Designing a nanobody against an HTH hxlR-type protein

A histidine on one of the target's helices sits at the heart of this site, with acidic side chains and small nonpolar patches nearby. The target is an HTH hxlR-type domain-containing protein from Actinomycetota, and the sequence shown may be one domain of it. The binder is a nanobody (VHH).

Target sequence: MTARKLAPPERSGGASCPVIEGVMGVLGRAWAGAVIEALLVGNTRFTEIARYVGGATDAVLSARLKELCARGLVIRHVEPGPPVSVTYTLTEAGHDAAPVLEAIRAYGQAHPEVTALT

Starting nanobody: QVQLVESGGALVQPGGSLRLSCAASGRISSLSAVRWYRQAPGKEREWVAYISLRNGFALYEDSVKGRFTISRDDARNTVYLQMNSLKPEDTAVYYCAADDPERNRPDAYWGQGTQVTVSS

Predicted structure:
Amino acid sequence: MTARKLAPPERSGGASCPVIEGVMGVLGRAWAGAVIEALLVGNTRFTEIARYVGGATDAVLSARLKELCARGLVIRHVEPGPPVSVTYTLTEAGHDAAPVLEAIRAYGQAHPEVTALT
Amino acid sequence: QVQLVESGGALVQPGGSLRLSCAASGRISSLSAVRWYRQAPGKEREWVAYISLRNGFALYEDSVKGRFTISRDDARNTVYLQMNSLKPEDTAVYYCAADDPERNRPDAYWGQGTQVTVSS
Repeated sequence: MTARKLAPPERSGGASCPVIEGVMGVLGRAWAGAVIEALLVGNTRFTEIARYVGGATDAVLSARLKELCARGLVIRHVEPGPPVSVTYTLTEAGHDAAPVLEAIRAYGQAHPEVTALT
Repeated sequence: QVQLVESGGALVQPGGSLRLSCAASGRISSLSAVRWYRQAPGKEREWVAYISLRNGFALYEDSVKGRFTISRDDARNTVYLQMNSLKPEDTAVYYCAADDPERNRPDAYWGQGTQVTVSS
């Protein structure tokens, strides 16, 4: 170790950055909010969720549901039998995303240039 | 095991108000969320409002936002839908449905519906 540290010292005090980054890594994914919203209004079947969301391919929608399950916002239920029955439901953490998504919606409506919608 | 019974539907004039009740015969404290839906003749059932029974946060379909308010009364084991500024397009059978958190089943319990008619 010839031991010149070229990087400056890391600034401490960024505890909120990992939390926000972690949450945005889930909720900030394309269609993630729309999927949660579909479940909030009572959709449970993949086809119902897809119809509600409207713009995502099946592959993207499937990936988002898998990510939401992995992060503990959604539970995937499989009932065996002919036919196999698959449903998706929100966990407590998934339901608690509703105020966050509503705040995001309000922010986007107040600042439409940020969202580049319409 | 929980039974839901809607009441309060009536015939009202445009601009009028109604309060619908969704009374639970079982323990409402064992439920996680309640939704109101409505279904007009010949149409698909549509979602109207949602309330979390954990934290009271409410969501509304855009066409009713500002006119309808969902609330709960734990003492009466009842969820309400206050409907103001009623329009003819609000005419429908209104249903409440509740989630079963023990089985993680949304809309596990349904009432039989209450008719709301808005006409002069």

Every structure and outcome here is a computed prediction, with no measured affinity behind it. Residues are numbered sequentially along each chain, without an antibody numbering scheme. Each candidate is made from the best design so far and compared with it.

1. Q: Ser52, in the binder's CDR2, has no lasting contact with the target. What does Ser52Arg do? A: It is predicted to stabilize the complex and is carried forward. Arg52 lies against target His95 and forms a salt bridge with Asp96. Elsewhere, binder Lys65 pairs with target Glu102, while binder Arg54 stops packing against target Glu92 and binder Arg105 loses its bridge to target Glu79. Reaching the acidic helix may help in this setting, though the other shifts leave the cause uncertain.

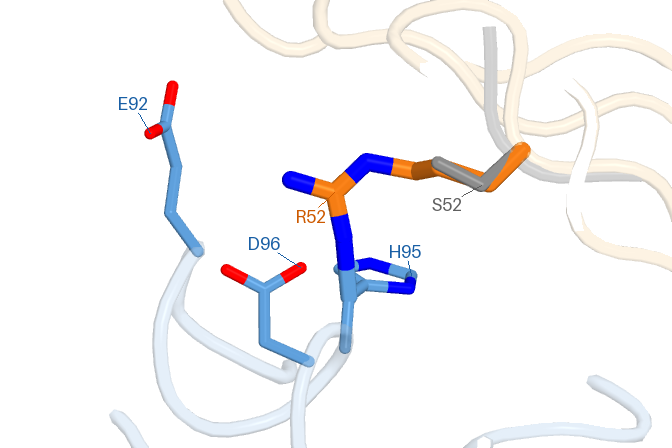
Ser52Arg beside target Glu92, His95 and Asp96, with the old side chain gray, the new one orange and target residues blue. In every panel, a dashed line is a polar contact in that particular model; the discussion ignores those that don't recur across predictions.

2. Q: Arg35, in CDR1, hydrogen-bonds to the backbone of target Leu40 and rests against Val41 and Gly42. How does Arg35Met fare? A: The candidate scores below the best design so far. Met35 only grazes Leu40, and the nanobody shifts, bringing its Ser32 against target Glu92 and His95 and its Tyr37 against target Val41. Methionine cannot donate a side-chain hydrogen bond, and the new contacts apparently do not make up for that.

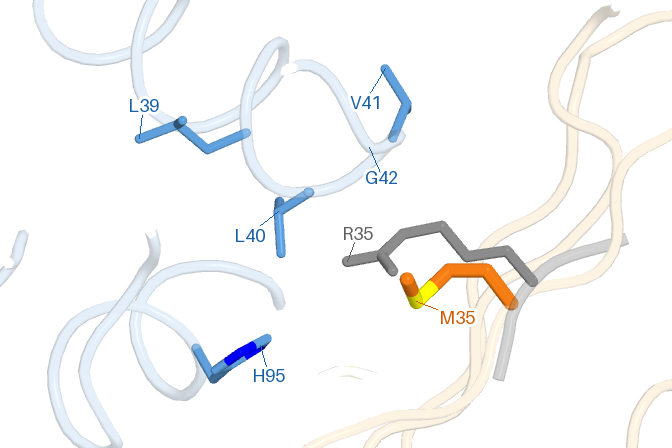
Arg35Met with target Leu40, Val41 and Gly42.

3. Q: What follows when Arg35Ser puts a small polar residue in place of the same arginine, which reaches target Leu40, Val41 and Gly42? A: The predicted effect is strongly negative, and Arg35 stays. No reliable binding arrangement emerges. Serine can donate a hydrogen bond, but it is probably too short to reach the target backbone or fill the space.

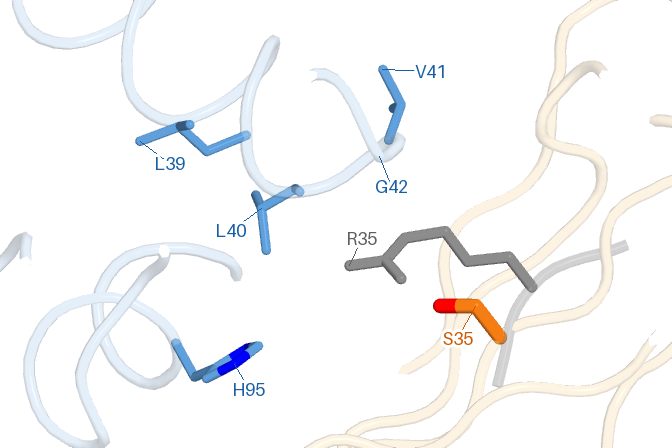
Arg35Ser with the target stretch from Leu39 to Gly42, and His95.

4. Q: Phe57, in CDR2, covers target Ala98, Pro99 and Glu102. What comes of adding a hydroxyl through Phe57Tyr? A: The modelled interface deteriorates, so the change is dropped. Tyr57 still meets Ala98 and Pro99 but no longer Glu102. A polar group may be awkward to accommodate on this largely nonpolar patch.

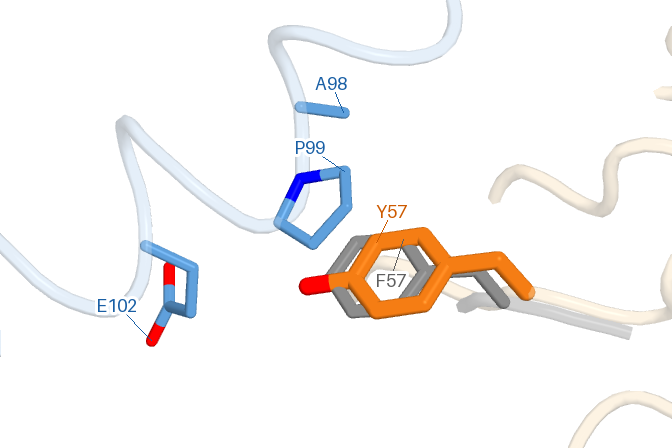
Phe57Tyr beside target Ala98, Pro99 and Glu102.

5. Q: Tyr50, in CDR2, sits against target Leu40 and His95 and hydrogen-bonds to the latter. What is the effect of Tyr50His? A: It is predicted to destabilize the complex greatly and is discarded. The nanobody can no longer be placed with confidence. Histidine is aromatic and polar but shorter, so it probably cannot supply tyrosine's packing and hydrogen bond together.

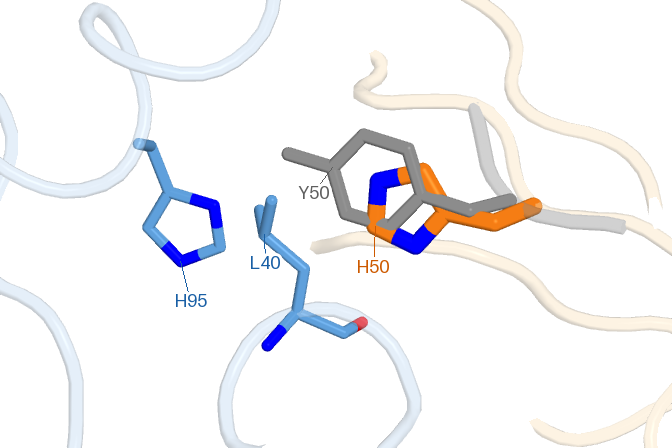
Tyr50His with target Leu40 and His95.

6. Q: Ala33, in CDR1, just brushes target His95. How does Ala33Val compare? A: This candidate scores above the best design so far and replaces it. Val33 also makes only light contact with His95, so the contacts do not explain the gain. The branched side chain might fill space better or steady the loop.

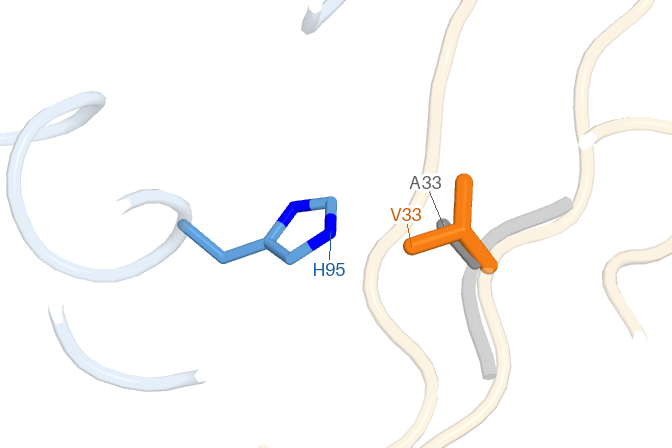
Ala33Val beside target His95.

7. Q: The binder's Val33 is only just within reach of target His95. What happens with the larger side chain of Val33Ile? A: The predicted effect is neutral, and valine is retained. Ile33 does settle against His95, but this closer contact seems to add nothing beyond what valine provides.

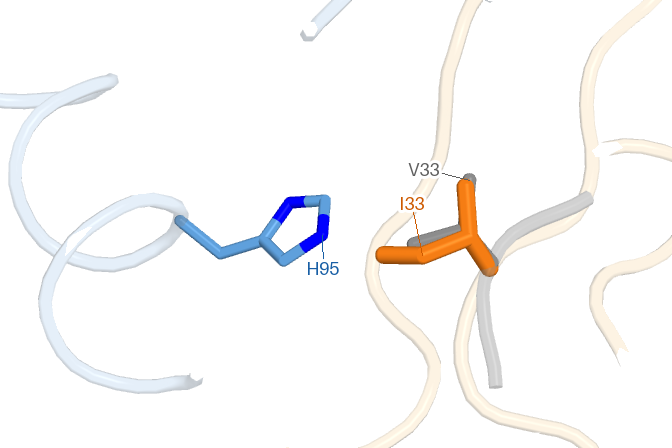
Val33Ile beside target His95.

8. Q: The binder's Phe57 now rests on target Ala98 and Pro99. What does Phe57Asn do? A: The change is predicted to destabilize the complex and is not kept. Asn57 scarcely reaches Pro99, although binder Leu59 gains contact with target Ala98. Together with the tyrosine result, this suggests that the patch prefers a broad, wholly nonpolar side chain.

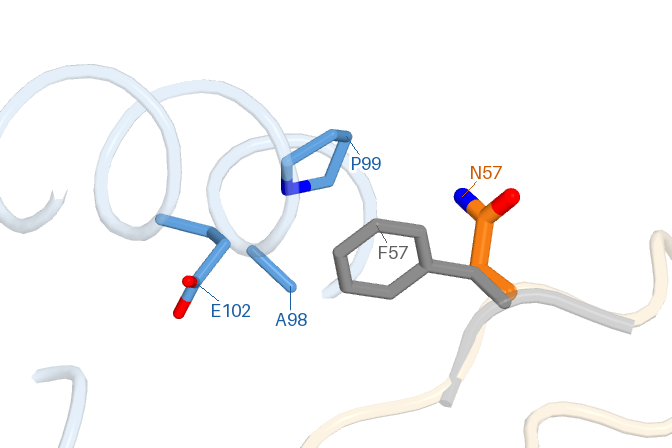
Phe57Asn with target Ala98, Pro99 and Glu102.

9. Q: Tyr50Glu exchanges the binder's ring, which contacts target Leu40 and hydrogen-bonds to His95, for a carboxylate. How does the complex respond? A: The candidate scores far below the best design so far, which keeps Tyr50. Its placement is too uncertain for new contacts to be read. Glutamate could accept a hydrogen bond, but losing the ring and setting a charge beside a leucine are both likely to be costly.

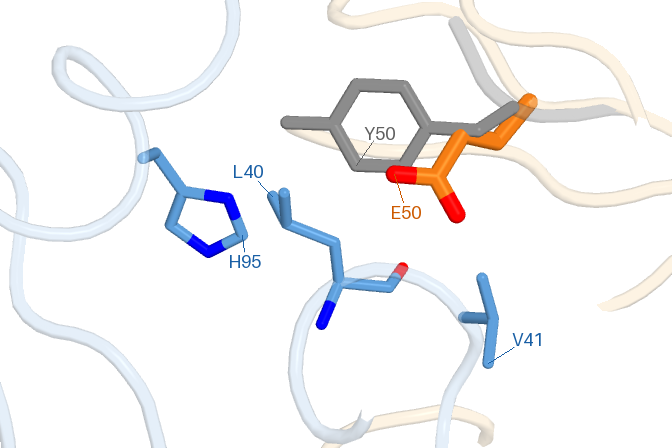
Tyr50Glu laid onto the earlier design's pose, with target Leu40, Val41 and His95.

10. Q: Arg54, in CDR2, forms a salt bridge with target Glu92. What results from Arg54Tyr? A: The two designs score about level, so Arg54 remains. Tyr54 leans on target Asp96 and hydrogen-bonds to it. Binder Leu31 and Val33 close in on target Glu92 and His95 respectively, while binder Arg52 loses a bridge to Glu92. The gains and losses plausibly cancel.

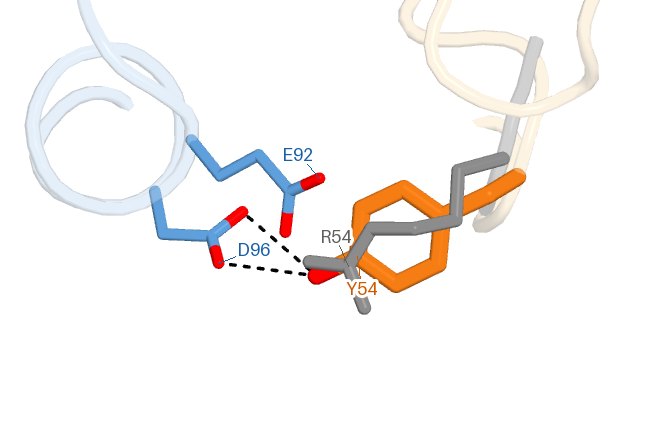
Arg54Tyr with target Glu92 and Asp96.

11. Q: The binder's Arg52 now pairs with target Glu92 and Asp96 and lies along His95. What happens when Arg52Ser restores the starting residue? A: The predicted effect is about nil, and Arg52 stays. Ser52 makes no persistent contact, but binder Asn55 regains a hydrogen bond to target Asp96. The contrast with the first candidate suggests that arginine matters less once Val33 is present: a change's value can depend on its neighbours.

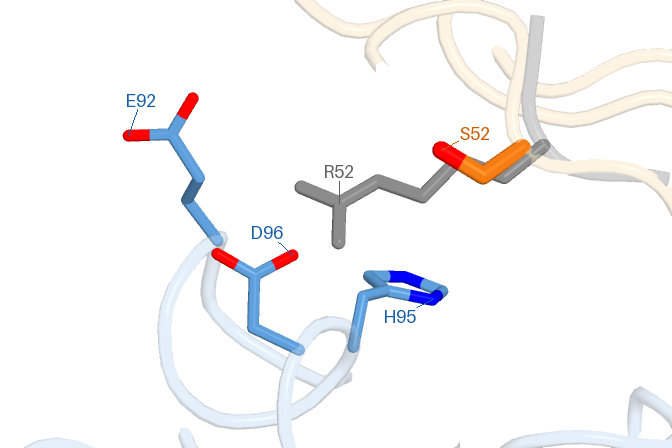
Arg52Ser beside target Glu92, His95 and Asp96.

12. Q: Asn104, in CDR3, touches His77 on a target strand. How does Asn104His fare? A: The modelled interface neither improves nor deteriorates, and the change is left out. His104 meets the same His77, so the ring apparently offers no advantage over the amide.

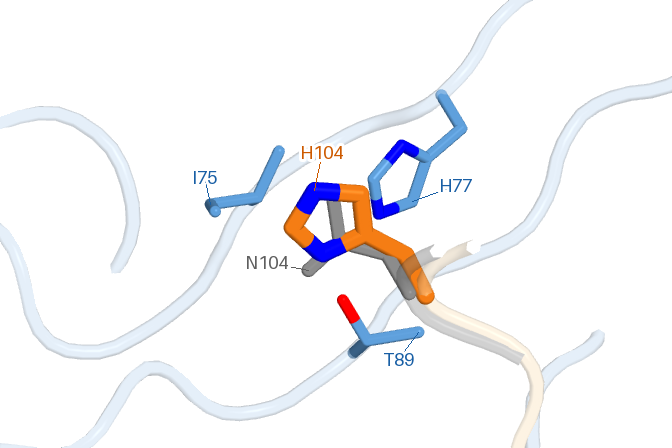
Asn104His with target Ile75, His77 and Thr89.

13. Q: What does Arg52Pro do in place of the binder arginine that engages target Glu92, His95 and Asp96? A: The modelled interface deteriorates sharply, and the candidate is set aside. Pro52 holds no contact with the target, while binder Asn55 bonds to target Asp96 and binder Leu59 meets target Ala98. Serine gives up the same contacts without penalty, so the likelier cause is proline's rigid backbone and missing amide hydrogen, which may distort CDR2.

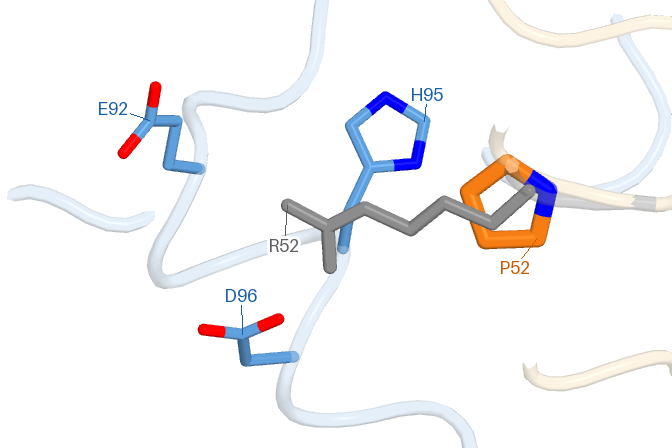
Arg52Pro with target Glu92, His95 and Asp96.

14. Q: Asn104Phe puts a nonpolar ring where the binder's asparagine meets target His77. What is the outcome? A: The candidate scores about the same as the best design so far, so Asn104 stays. Phe104 also rests on His77. With amide, imidazole and phenyl groups faring alike, this contact appears to be undemanding.

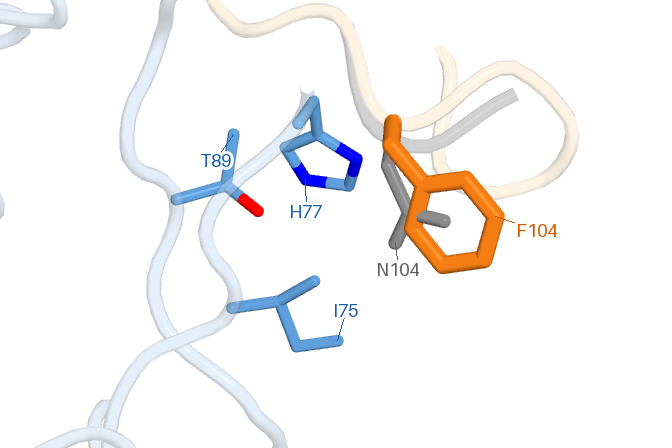
Asn104Phe beside target Ile75, His77 and Thr89.

15. Q: Leu31, in CDR1, lightly touches target Glu92. What does the positive charge of Leu31Lys bring? A: Predicted stability is essentially unchanged, and leucine is kept. Lys31 lies against Glu92 without forming a salt bridge, while binder Arg105 regains its bridge to target Glu79. Opposite charges may gain little from being neighbours if water already satisfies them.

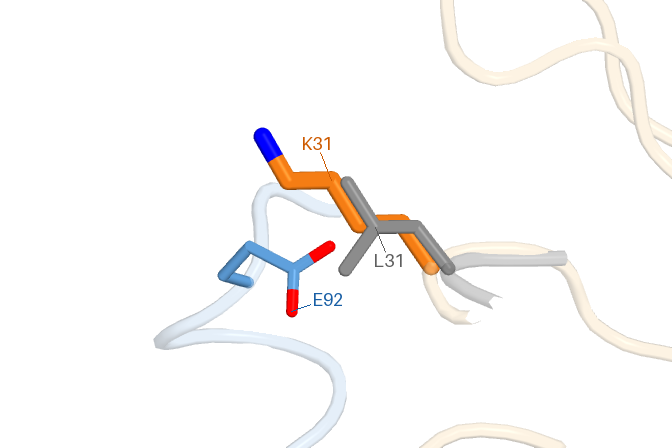
Leu31Lys beside target Glu92.

16. Q: Leu59, in CDR2, currently sits against target Glu102. How does Leu59Lys compare? A: The predicted effect is large and negative, so Leu59 remains. Lys59 instead contacts target Glu37 and forms a salt bridge with it, and binder Leu31 settles on target Glu92. This position lies near the target's Leu40, Val41 and Ala98, where replacing a nonpolar side chain with a charge probably costs more than the bridge returns.

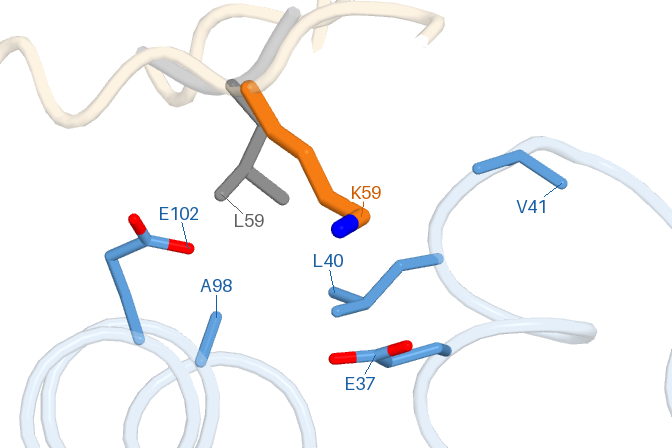
Leu59Lys with target Glu37, Leu40, Val41, Ala98 and Glu102.

17. Q: Pro106, in CDR3, rests on target Thr44 and Thr89. What follows from Pro106Thr? A: The modelled interface improves, and the change is carried forward. Thr106 keeps Thr44 and trades Thr89 for Gly42 in the target's loop. Binder Val33 draws closer to target His95, while binder Lys65 loses its bridge to target Glu102. A less constrained backbone may let CDR3 fit the loop better.

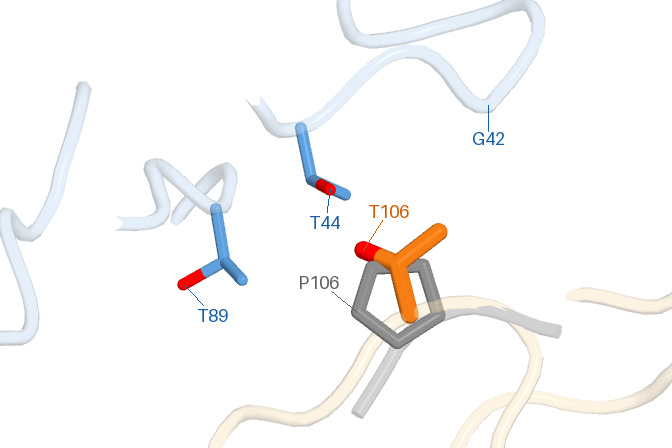
Pro106Thr with target Gly42, Thr44 and Thr89.

18. Q: With Thr106 in place, the binder's Arg52 still bridges to target Glu92 and Asp96 and contacts His95. What does Arg52Asn do? A: Its predicted effect is neutral, and arginine is retained. Asn52 only skims His95 and Asp96, while binder Arg54 meets target Glu92 and binder Lys65 pairs again with target Glu102. These contacts may compensate, and the bridges from position 52 again look dispensable.

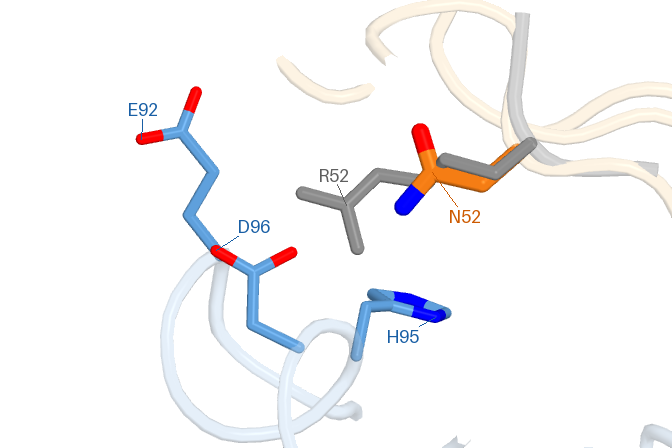
Arg52Asn beside target Glu92, His95 and Asp96.

19. Q: Ala58, in CDR2, makes no sustained contact with the target. What is the effect of Ala58Gly? A: The candidate scores on a par with the best design so far and is not adopted. Gly58 also stays clear of the target. Salt bridges appear from binder Glu44 to target Arg51 and from binder Lys65 to target Glu102, with no evident net benefit.

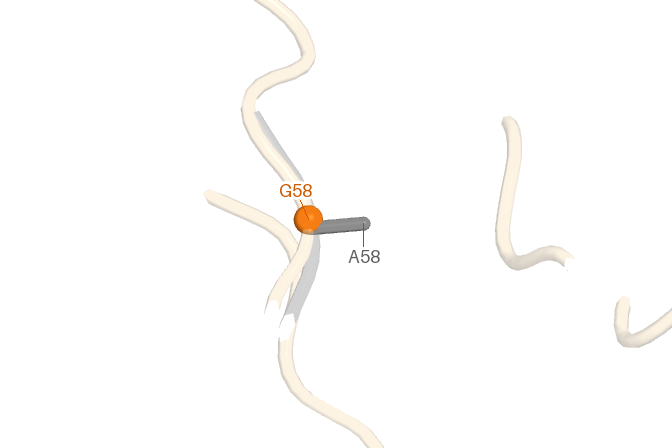
Ala58Gly, with no target residue close enough to be drawn.

The best design overall combines Ala33Val/Ser52Arg/Pro106Thr. It scores far above the starting nanobody, and its interface is predicted with confidence, although binder Lys65 sits near the like charge of the target's Arg105.

Final nanobody: QVQLVESGGALVQPGGSLRLSCAASGRISSLSVVRWYRQAPGKEREWVAYIRLRNGFALYEDSVKGRFTISRDDARNTVYLQMNSLKPEDTAVYYCAADDPERNRTDAYWGQGTQVTVSS

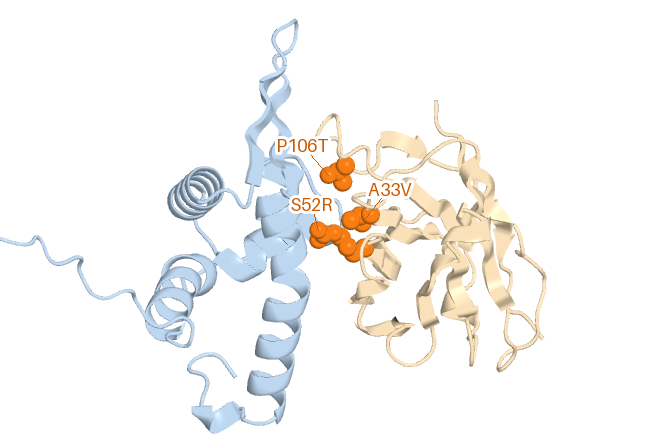
The whole final complex, with the target pale blue, the binder pale orange and the side chains that differ from the start as orange spheres.

For this target, the predictions favor a binder built around Arg35 and Tyr50. The first is a long hydrogen-bond donor that reaches the backbone of target Leu40, and the second offers a ring against target Leu40 and His95, with a hydrogen bond to the histidine. Beside them, binder Phe57 and Leu59 appear to need nonpolar side chains to cover target Leu40 and the helix surface from Ala98 to Glu102. Framework Tyr37 and Trp47 also contact target Val41, but no candidate tests them.

The predictions also favor a branched nonpolar residue at binder position 33, next to target His95, and threonine over proline at binder position 106, against the target's Gly42 and Thr44. Binder positions 31, 54 and 104 tolerate the alternatives tried, and with Val33 present, position 52 accepts serine or asparagine about as well as arginine. They disfavor replacing Arg35 or Tyr50, adding polarity at 57, and placing proline at 52 or lysine at 59, even though that lysine gains a salt bridge.